Mutating a minibinder against a pyridoxamine 5'-phosphate oxidase family protein

The target is a pyridoxamine 5'-phosphate oxidase family protein from Opitutaceae bacterium.

Target sequence: MNENQIEKLHGLLKDFSTVMLVTMDDGESHARPMAVAHVDENTDLWLFTSRDSAKVREIKADTRVQVLGQEGWANCVVLAGHAQVVDDRAKIRELWKPALKAWFPDGAEDQNIMLLYIKGERAEYWDSTGMNRFSYLYQTIKAVATGTTPKIREGDQHGTVTLAQPVRAAVDPSI

Starting binder sequence: LKIHLEDSPSKNPQRQYLSKMMQLVALVKDERVSKKDRLQVAAEAEKLYNEYEKEFGGKPLQPD

In silico complex, binder last:
């Protein structure tokens, strides 16, 4: 498979301290910023979340999510996969960083903290050095919607990555 | 399809537009979004693109 592209994707993901998590709730899309706890070597993500958040309910109803990463002005990533809610105090302590007090002022022992484990299934990245990355994203949307080829030019790197296949079907939220 | 474009934490207006365009990229590529609804996403993207060009046309992205 594309081992070189997986290494590239991993390098891009490790630069993100904050990402946007996209969920779908009955034909309605929602997005919000999320603190990144860890990026595994296999590109799976661990995010911190609150136990009582609306996103936890949305994920239990439909585990399919997307993660949007943007660092600086050159790197954009869209990662699609499945999210699993993980209530594991040992893992929370393991992944805790002092900077996360901005999100959770009571620290690692805050009982409202939970984890989201994002198993990535496919990703696209744009490692563009062009003048107007905004225009490139617009052209991508237009091309996909009309079934044409995006006009992405010199100095641009665009890649798609198929990640590890799911080990099993999406987890039932009641488990 | 209801499209809700959420603000990012950034106070930089160019980054806000970029974040919202990224949200539209996610939607147009989402397999739960029908072909018909992808045209709706493209229309929203065009609206966002025209607003950006009116305010920032030709300006490079600025750091925060």
């Amino acid at each position: 498979m594309n081992e070189n592209q997986i290494e590239k994707l991993h390098g891009l993901l490790k630069d993100f301290s904050t990402v946007m998590l996209v969920t779908m709730d009955d034909g309605e899309s929602h997005a919000r910023p999320m603190a990144v706890a860890h990026v595994d070597e296999n590109t799976d993500l661990w995010l911190f979340t609150s136990r009582d958040s609306a996103k936890v309910r949305e994920i239990k109803a439909d585990t399919r999510v997307q993660v949007l990463g943007q660092e600086g002005w050159a790197n954009c990533v869209v990662l699609a996969g499945h999210a699993q809610v993980v209530d594991d105090r040992a893992k929370i302590r393991e992944l805790w960083k002092p900077a996360l007090k901005a999100w959770f002022p009571d620290g690692a022992e805050d009982q409202n903290i939970m984890l989201l484990y994002i198993k990535g299934e496919r990703a696209e990245y744009w490692d563009s050095t062009g003048m107007n990355r905004f225009s490139y994203l617009y052209q991508t949307i237009k091309a996909v919607a009309t079934g044409t080829t995006p006009k992405i030019r010199e100095g641009d790197q665009h890649g798609t990555v198929t990640l590890a296949q799911p080990v099993r079907a999406a987890v039932d939220p009641s488990i | 399809l209801k499209i809700h474009l959420e603000d990012s934490p950034s106070k930089n207006p160019q980054r806000q537009y970029l974040s919202k365009m990224m949200q539209l990229v996610a939607l147009v590529k989402d397999e739960r979004v029908s072909k018909k609804d992808r045209l709706q996403v493209a229309a929203e993207a065009e609206k966002l693109y025209n607003e950006y060009e009116k305010e920032f046309g030709g300006k490079p992205l600025q750091p925060d």

All structures and effects on binding here are computed, and none has been tested by experiment.

1. Q: True or false: the binder mutations Glu31Gln+Pro60Tyr strengthen binding. A: False; predicted binding weakens, so the starting design remains the baseline. In the binder's loops, Gln31 still only grazes target Arg122, while Tyr60 gains contact with target Met131. Losses elsewhere may outweigh this: binder His4 lets go of target Glu28, and binder Arg15 leaves target Trp73.

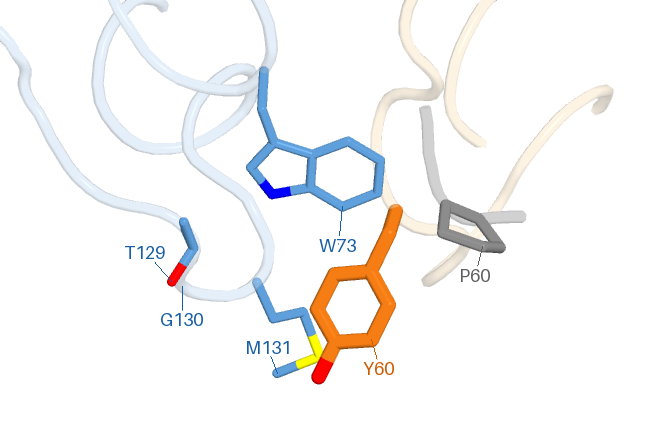
Pro60Tyr, with the old side chain gray, the new one orange, and target residues including Trp73 and Met131 blue. The close-ups each come from a single predicted structure, whose polar contacts are dashed; the text follows the consensus of the predictions, so the two can differ.

2. Q: Does Gln14Phe+Ala45Trp reduce the binder's hold on the target? A: Yes, the predicted hold is greatly reduced, and no reliable bound structure emerges. Gln14 in helix 1 only brushes target Trp73, but Ala45 in helix 2 sits against target Tyr138 and Ile141. Tryptophan may be too bulky there, though neither mutation is tested alone.

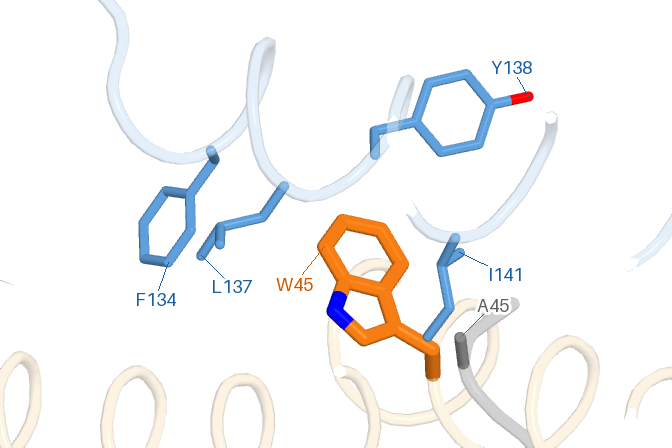
Ala45Trp with target Phe134, Leu137, Tyr138 and Ile141.

3. Q: What is your best estimate: does His4Lys+Val25Leu strengthen, weaken or preserve binding? A: Weakens, by this estimate. On the binder's strand, Lys4 touches target Glu28 but lacks histidine's hydrogen bond to it, despite the complementary charge. In helix 1, the longer Leu25 keeps target Ile141 and trades target Leu137 for Trp126 and Thr140. Either change could be responsible.

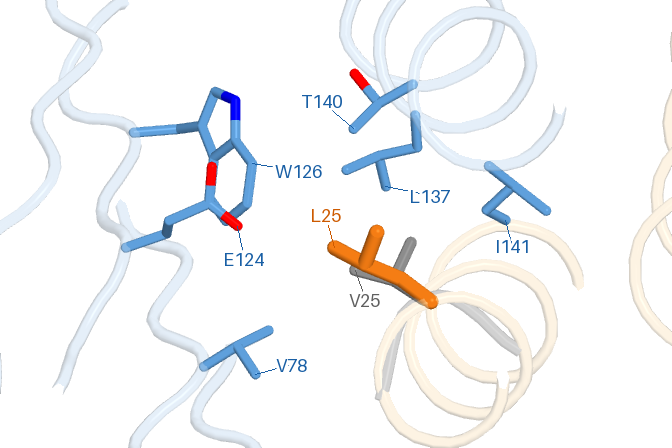
Val25Leu with target Trp126, Leu137, Thr140 and Ile141.

4. Q: True or false: Val41Tyr+Gln62Tyr strengthens binding. A: False; modeled binding gets much weaker. Position 41 in helix 2 remains marginal to target Ile141, while loop residue 62 loses its backbone hydrogen bond to target Trp73. Binder Lys2 also loses its backbone pairing with target Gly27 and Ser29, suggesting a disturbance well beyond the mutated sites.

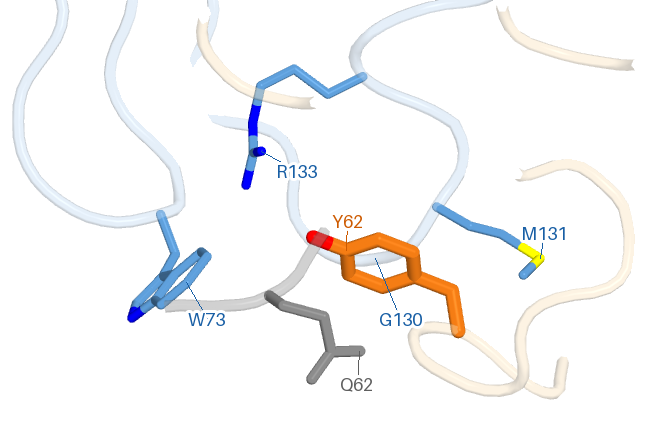
Gln62Tyr with target Trp73 and Met131, the old binder overlaid on the new pose.

5. Q: May I ask whether Ser8Met+Arg38Lys loosens the hold? A: No, the predicted hold becomes firmer, and this variant becomes the baseline. Loop residue Ser8 has no lasting partner, whereas Met8 reaches target Gln70. In helix 2, Lys38 rests on target Ala145 just as arginine does. Methionine's added packing is a plausible cause, although the two effects are not separated.

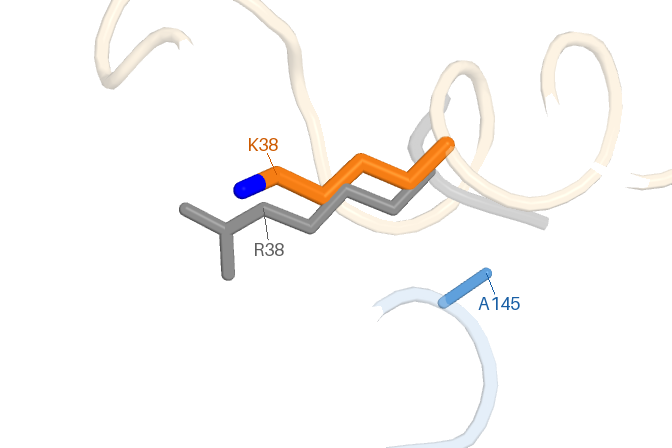
Arg38Lys beside target Ala145.

6. Q: Would you expect Gln14Ala+Gln23Thr to strengthen, weaken or preserve binding? A: Weaken it, by this prediction. In helix 1, Ala14 gives up contact with target Trp73, while Thr23 retains target Ala31 and Leu68. Binder Met8 also leaves target Gln70. New backbone hydrogen bonds from binder His4 and Glu6 to target Ala31 apparently fail to compensate.

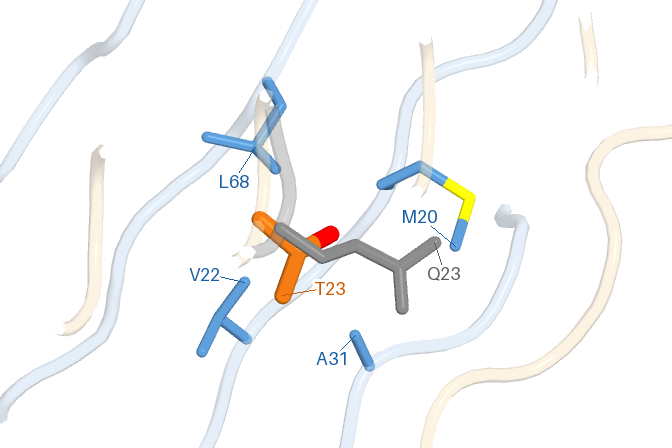
Gln23Thr with target Met20, Val22, Ala31 and Leu68.

7. Q: True or false: Arg32Lys+Leu39Phe improves binding. A: False; predicted binding falls sharply, and the binder's placement becomes uncertain. Loop residue Arg32 forms a salt bridge with target Asp62 and a hydrogen bond to the backbone of target Arg64. Lysine keeps the charge but may be unable to do both. Phenylalanine could also crowd target Ala145, which Leu39 touches from helix 2.

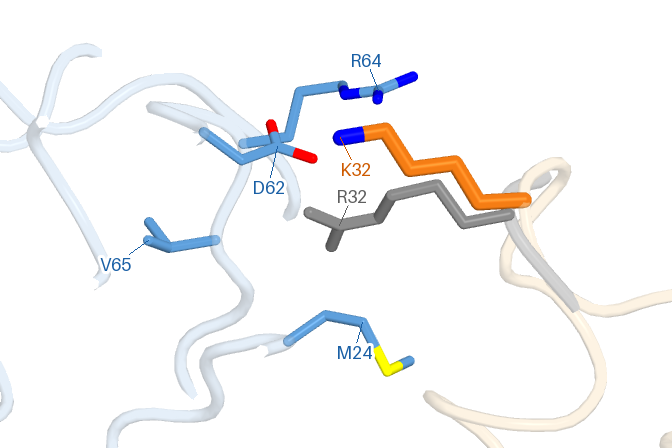
Arg32Lys, overlaid on the earlier pose, with target Met24, Asp62 and Arg64.

8. Q: Does Leu1Met+Glu6Gly reduce how well the binder holds on? A: No, the modeled hold tightens, and both mutations join the baseline. Terminal Met1 keeps the contact with target Met24, while loop residue Gly6 largely withdraws from target Met20 and Ala31. Binder His4 gains a backbone hydrogen bond with target Ala31, and binder Lys2 loses one to target Ser29. Glycine may let the strand settle, but variant 6 makes the same exchange, so these contacts do not explain the gain.

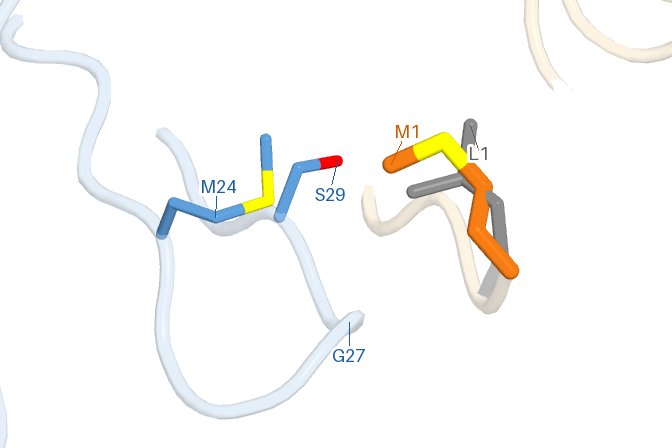
Leu1Met with target Met24, Gly27 and Ser29.

9. Q: By your estimate, does Leu24Met+Arg32Trp strengthen, weaken or preserve binding? A: Weakens it greatly, by this estimate. Position 24 in helix 1 scarcely meets target Ile141 either way. Trp32 lies against target Arg64 but forfeits arginine's salt bridge and hydrogen bond, a likely cost. Binder Met22 also shifts from target Leu68 and Gln70 to Leu137.

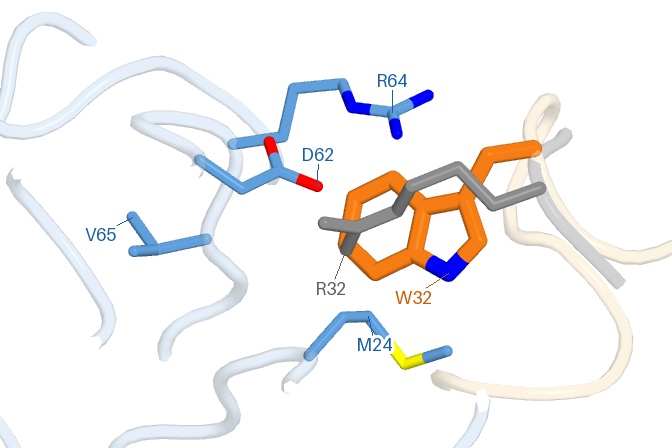
Arg32Trp with target Met24, Asp62 and Arg64.

10. Q: True or false: Ile3Lys+Tyr52Phe strengthens binding. A: False; computed binding is far weaker, with no dependable pose. Strand residue Ile3 only skims target Ser29, and Tyr52 in helix 2 lies on target Phe134. These contacts explain little; the added charge or missing hydroxyl might upset the binder's own fold.

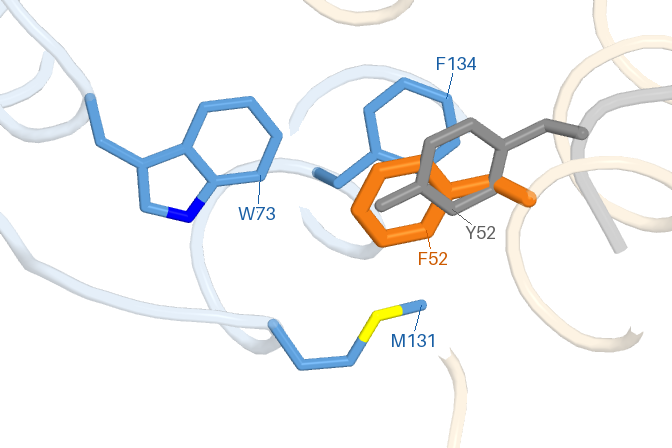
Tyr52Phe with target Trp73, Met131 and Phe134.

11. Q: If you don't mind my asking, does Leu27Asp+Tyr49Trp reduce the hold? A: Yes, the predicted hold drops steeply, leaving the bound arrangement unclear. Leu27 in helix 1 touches target Ser29, and Tyr49 in helix 2 fits against target Phe134, Ser135 and Tyr138. Burying aspartate's charge could be costly, as could accommodating tryptophan's larger ring system.

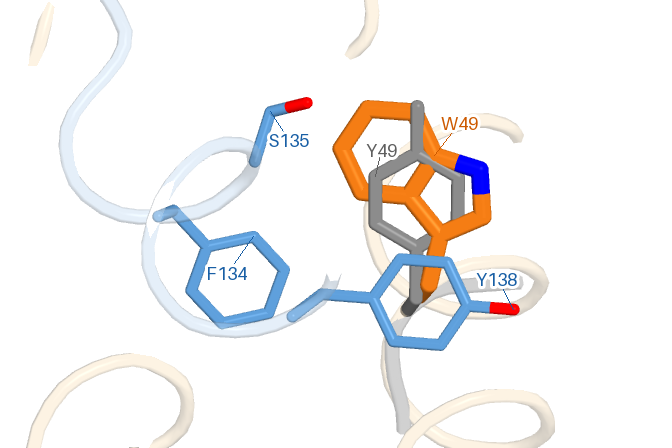
Tyr49Trp, overlaid on the earlier pose, with target Phe134, Ser135 and Tyr138.

12. Q: Could you estimate whether Arg15Glu+Leu18Ile strengthens, weakens or preserves binding? A: Preserves it, by this estimate, and the baseline stays. In helix 1, Glu15 keeps the backbone hydrogen bond to target Gln70 and contact with target Trp73, suggesting that positive charge is dispensable here. Ile18 loses target Trp73, perhaps offset by gains such as a hydrogen bond from binder Lys11 to the backbone of target Gln70.

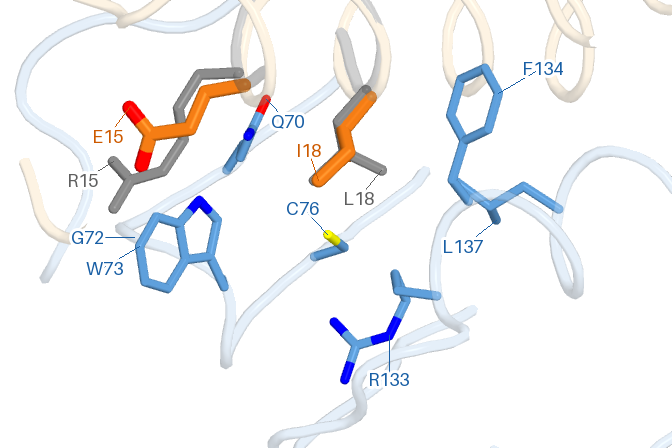
Arg15Glu+Leu18Ile with target Gln70, Gly72, Trp73 and Cys76.

13. Q: True or false: Leu27Pro+Leu39Ile improves binding. A: False; predicted binding is much weaker, and the binder cannot be placed reliably. The original leucines meet target Ser29 and Ala145, respectively. Proline lacks a backbone amide hydrogen and may distort helix 1, while isoleucine's branching near the backbone may suit helix 2 less well.

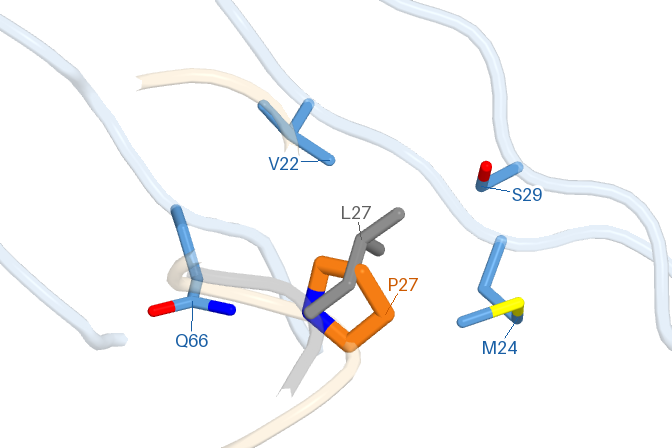
Leu27Pro, overlaid on the earlier pose, with target Ser29 and Gln66.

14. Q: Does Lys2Tyr+Met22Asn loosen the binder's hold? A: Yes, the modeled hold is far looser, without a trustworthy complex. Strand residue Lys2 forms a salt bridge with target Glu28, which tyrosine cannot make. Met22 in helix 1 covers target Leu68, Gln70 and Cys76, a largely nonpolar patch that short, polar asparagine probably suits poorly.

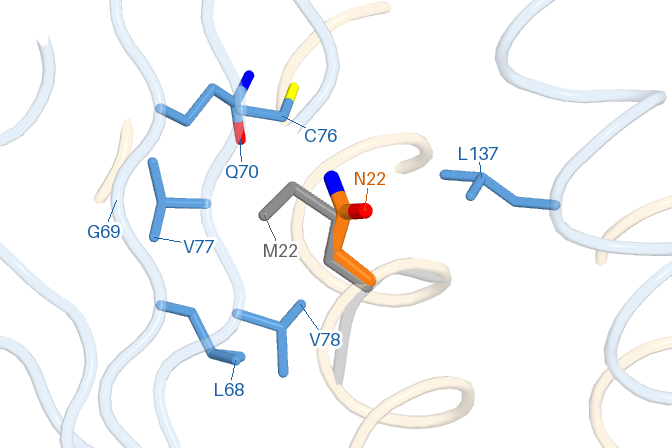
Met22Asn, overlaid on the earlier pose, with target Leu68, Gln70 and Cys76.

15. Q: What is your estimate: does Arg15His+Leu61Ala strengthen, weaken or preserve binding? A: Strengthens, by this estimate, and the variant becomes the baseline. His15 retains arginine's contacts with target Gln70, Gly72 and Trp73, and loop residue Ala61 still touches that tryptophan. Binder Tyr52 now reaches it too, and binder Leu18 gains target Cys76, although binder Met22 leaves target Gln70. The smaller side chains may let their neighbors approach more closely.

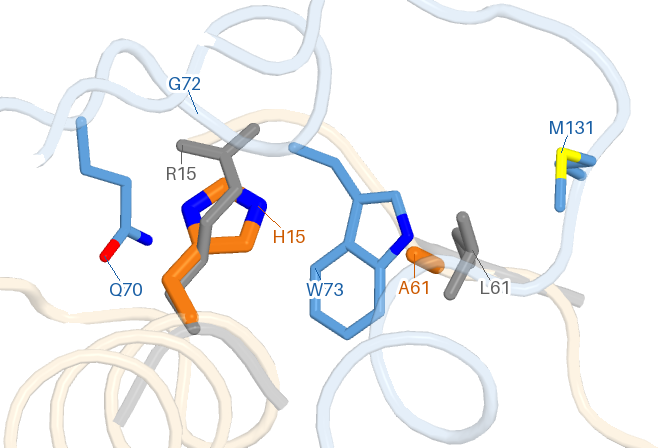
Arg15His+Leu61Ala with target Gln70, Gly72, Trp73 and Met131.

16. Q: True or false: Leu18Ala+Leu48Gln strengthens binding. A: False; binding is predicted to weaken. Ala18 keeps target Trp73 and makes a backbone hydrogen bond to target Gln70, but no longer packs against that residue or target Cys76. In helix 2, Gln48 nearly loses target Phe134. Reduced nonpolar packing is a likely cause, alongside binder His15 losing its hydrogen bond to target Gln70.

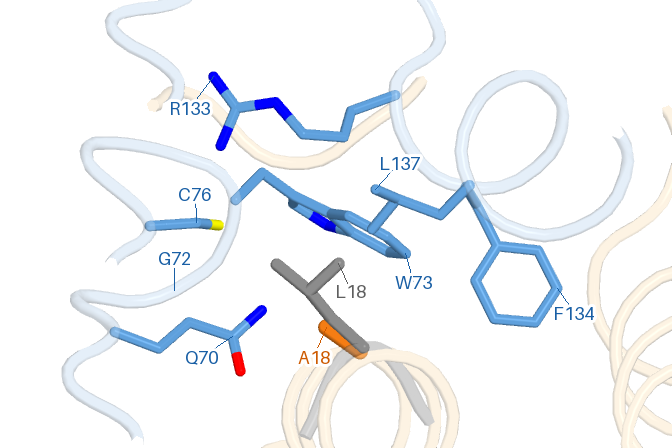
Leu18Ala with target Gln70, Trp73 and Cys76.

17. Q: May I ask whether Glu46Ile+Ala61Glu reduces the hold? A: No, the predicted hold is essentially unaffected, and neither mutation is kept. Ile46 in helix 2 meets target Tyr138 as glutamate does. Glu61 keeps target Trp73, adds target Asn132 and hydrogen bonds to the backbone of target Arg133. The cost of stripping water from glutamate may cancel that gain.

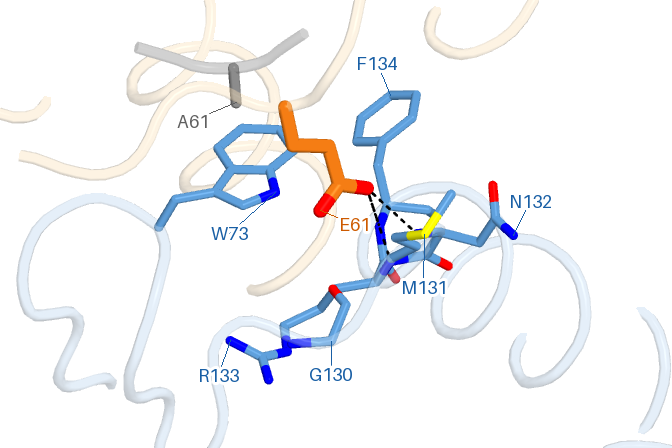
Ala61Glu with target Trp73, Asn132 and Arg133.

18. Q: Would you expect Met1Tyr+His4Ser to strengthen, weaken or preserve binding? A: Weaken it, by this prediction. Tyr1 keeps target Met24 and adds target Gly27. Ser4 maintains backbone pairing with target Ser29 but loses packing there and the hydrogen bond to target Glu28. Variants 1 and 3 also lose that bond, suggesting that it matters.

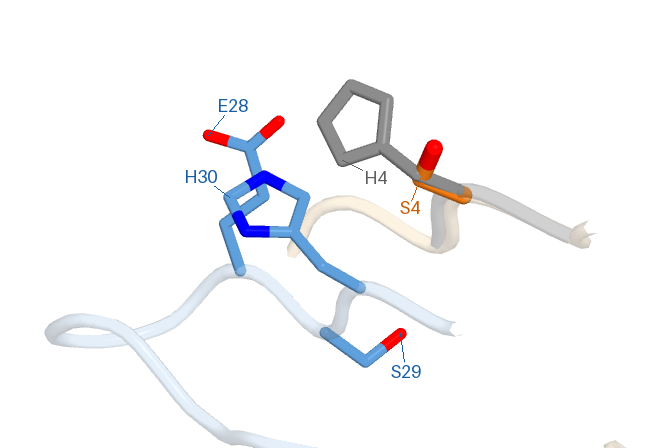
His4Ser with target Glu28, Ser29 and His30.

The best design is variant 15, which carries Leu1Met+Glu6Gly+Ser8Met+Arg15His+Arg38Lys+Leu61Ala. It is predicted to bind far better than the start, with a confidently modeled interface.

Final binder sequence: MKIHLGDMPSKNPQHQYLSKMMQLVALVKDERVSKKDKLQVAAEAEKLYNEYEKEFGGKPAQPD

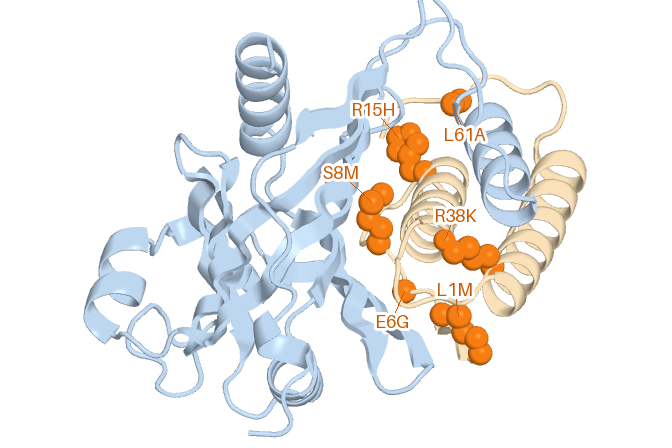
The final complex, with the target pale blue, the binder pale orange and the mutated side chains as orange spheres.

The predictions favor a binder that lays nonpolar and aromatic side chains (Met21, Val25, Leu48, Tyr49, Tyr52 and a small Ala45) along the target helix bearing Phe134, Leu137, Tyr138 and Ile141. Binder Met8, Leu18 and Met22 extend this packing around target Leu68, Gln70 and Cys76. The favored polar anchors are binder Arg32 against target Asp62 and Arg64, and a binder strand paired with target Gly27 and Ser29 that offers His4 to target Glu28. Smaller residues appear welcome at binder positions 6, 15 and 61.

The predictions disfavor variants that replace binder His4 or Arg32, add bulk at 45 or 49, put polar residues at 22 or 48, or place aspartate or proline at 27. Because every variant pairs two mutations, these preferences for individual positions remain inferences.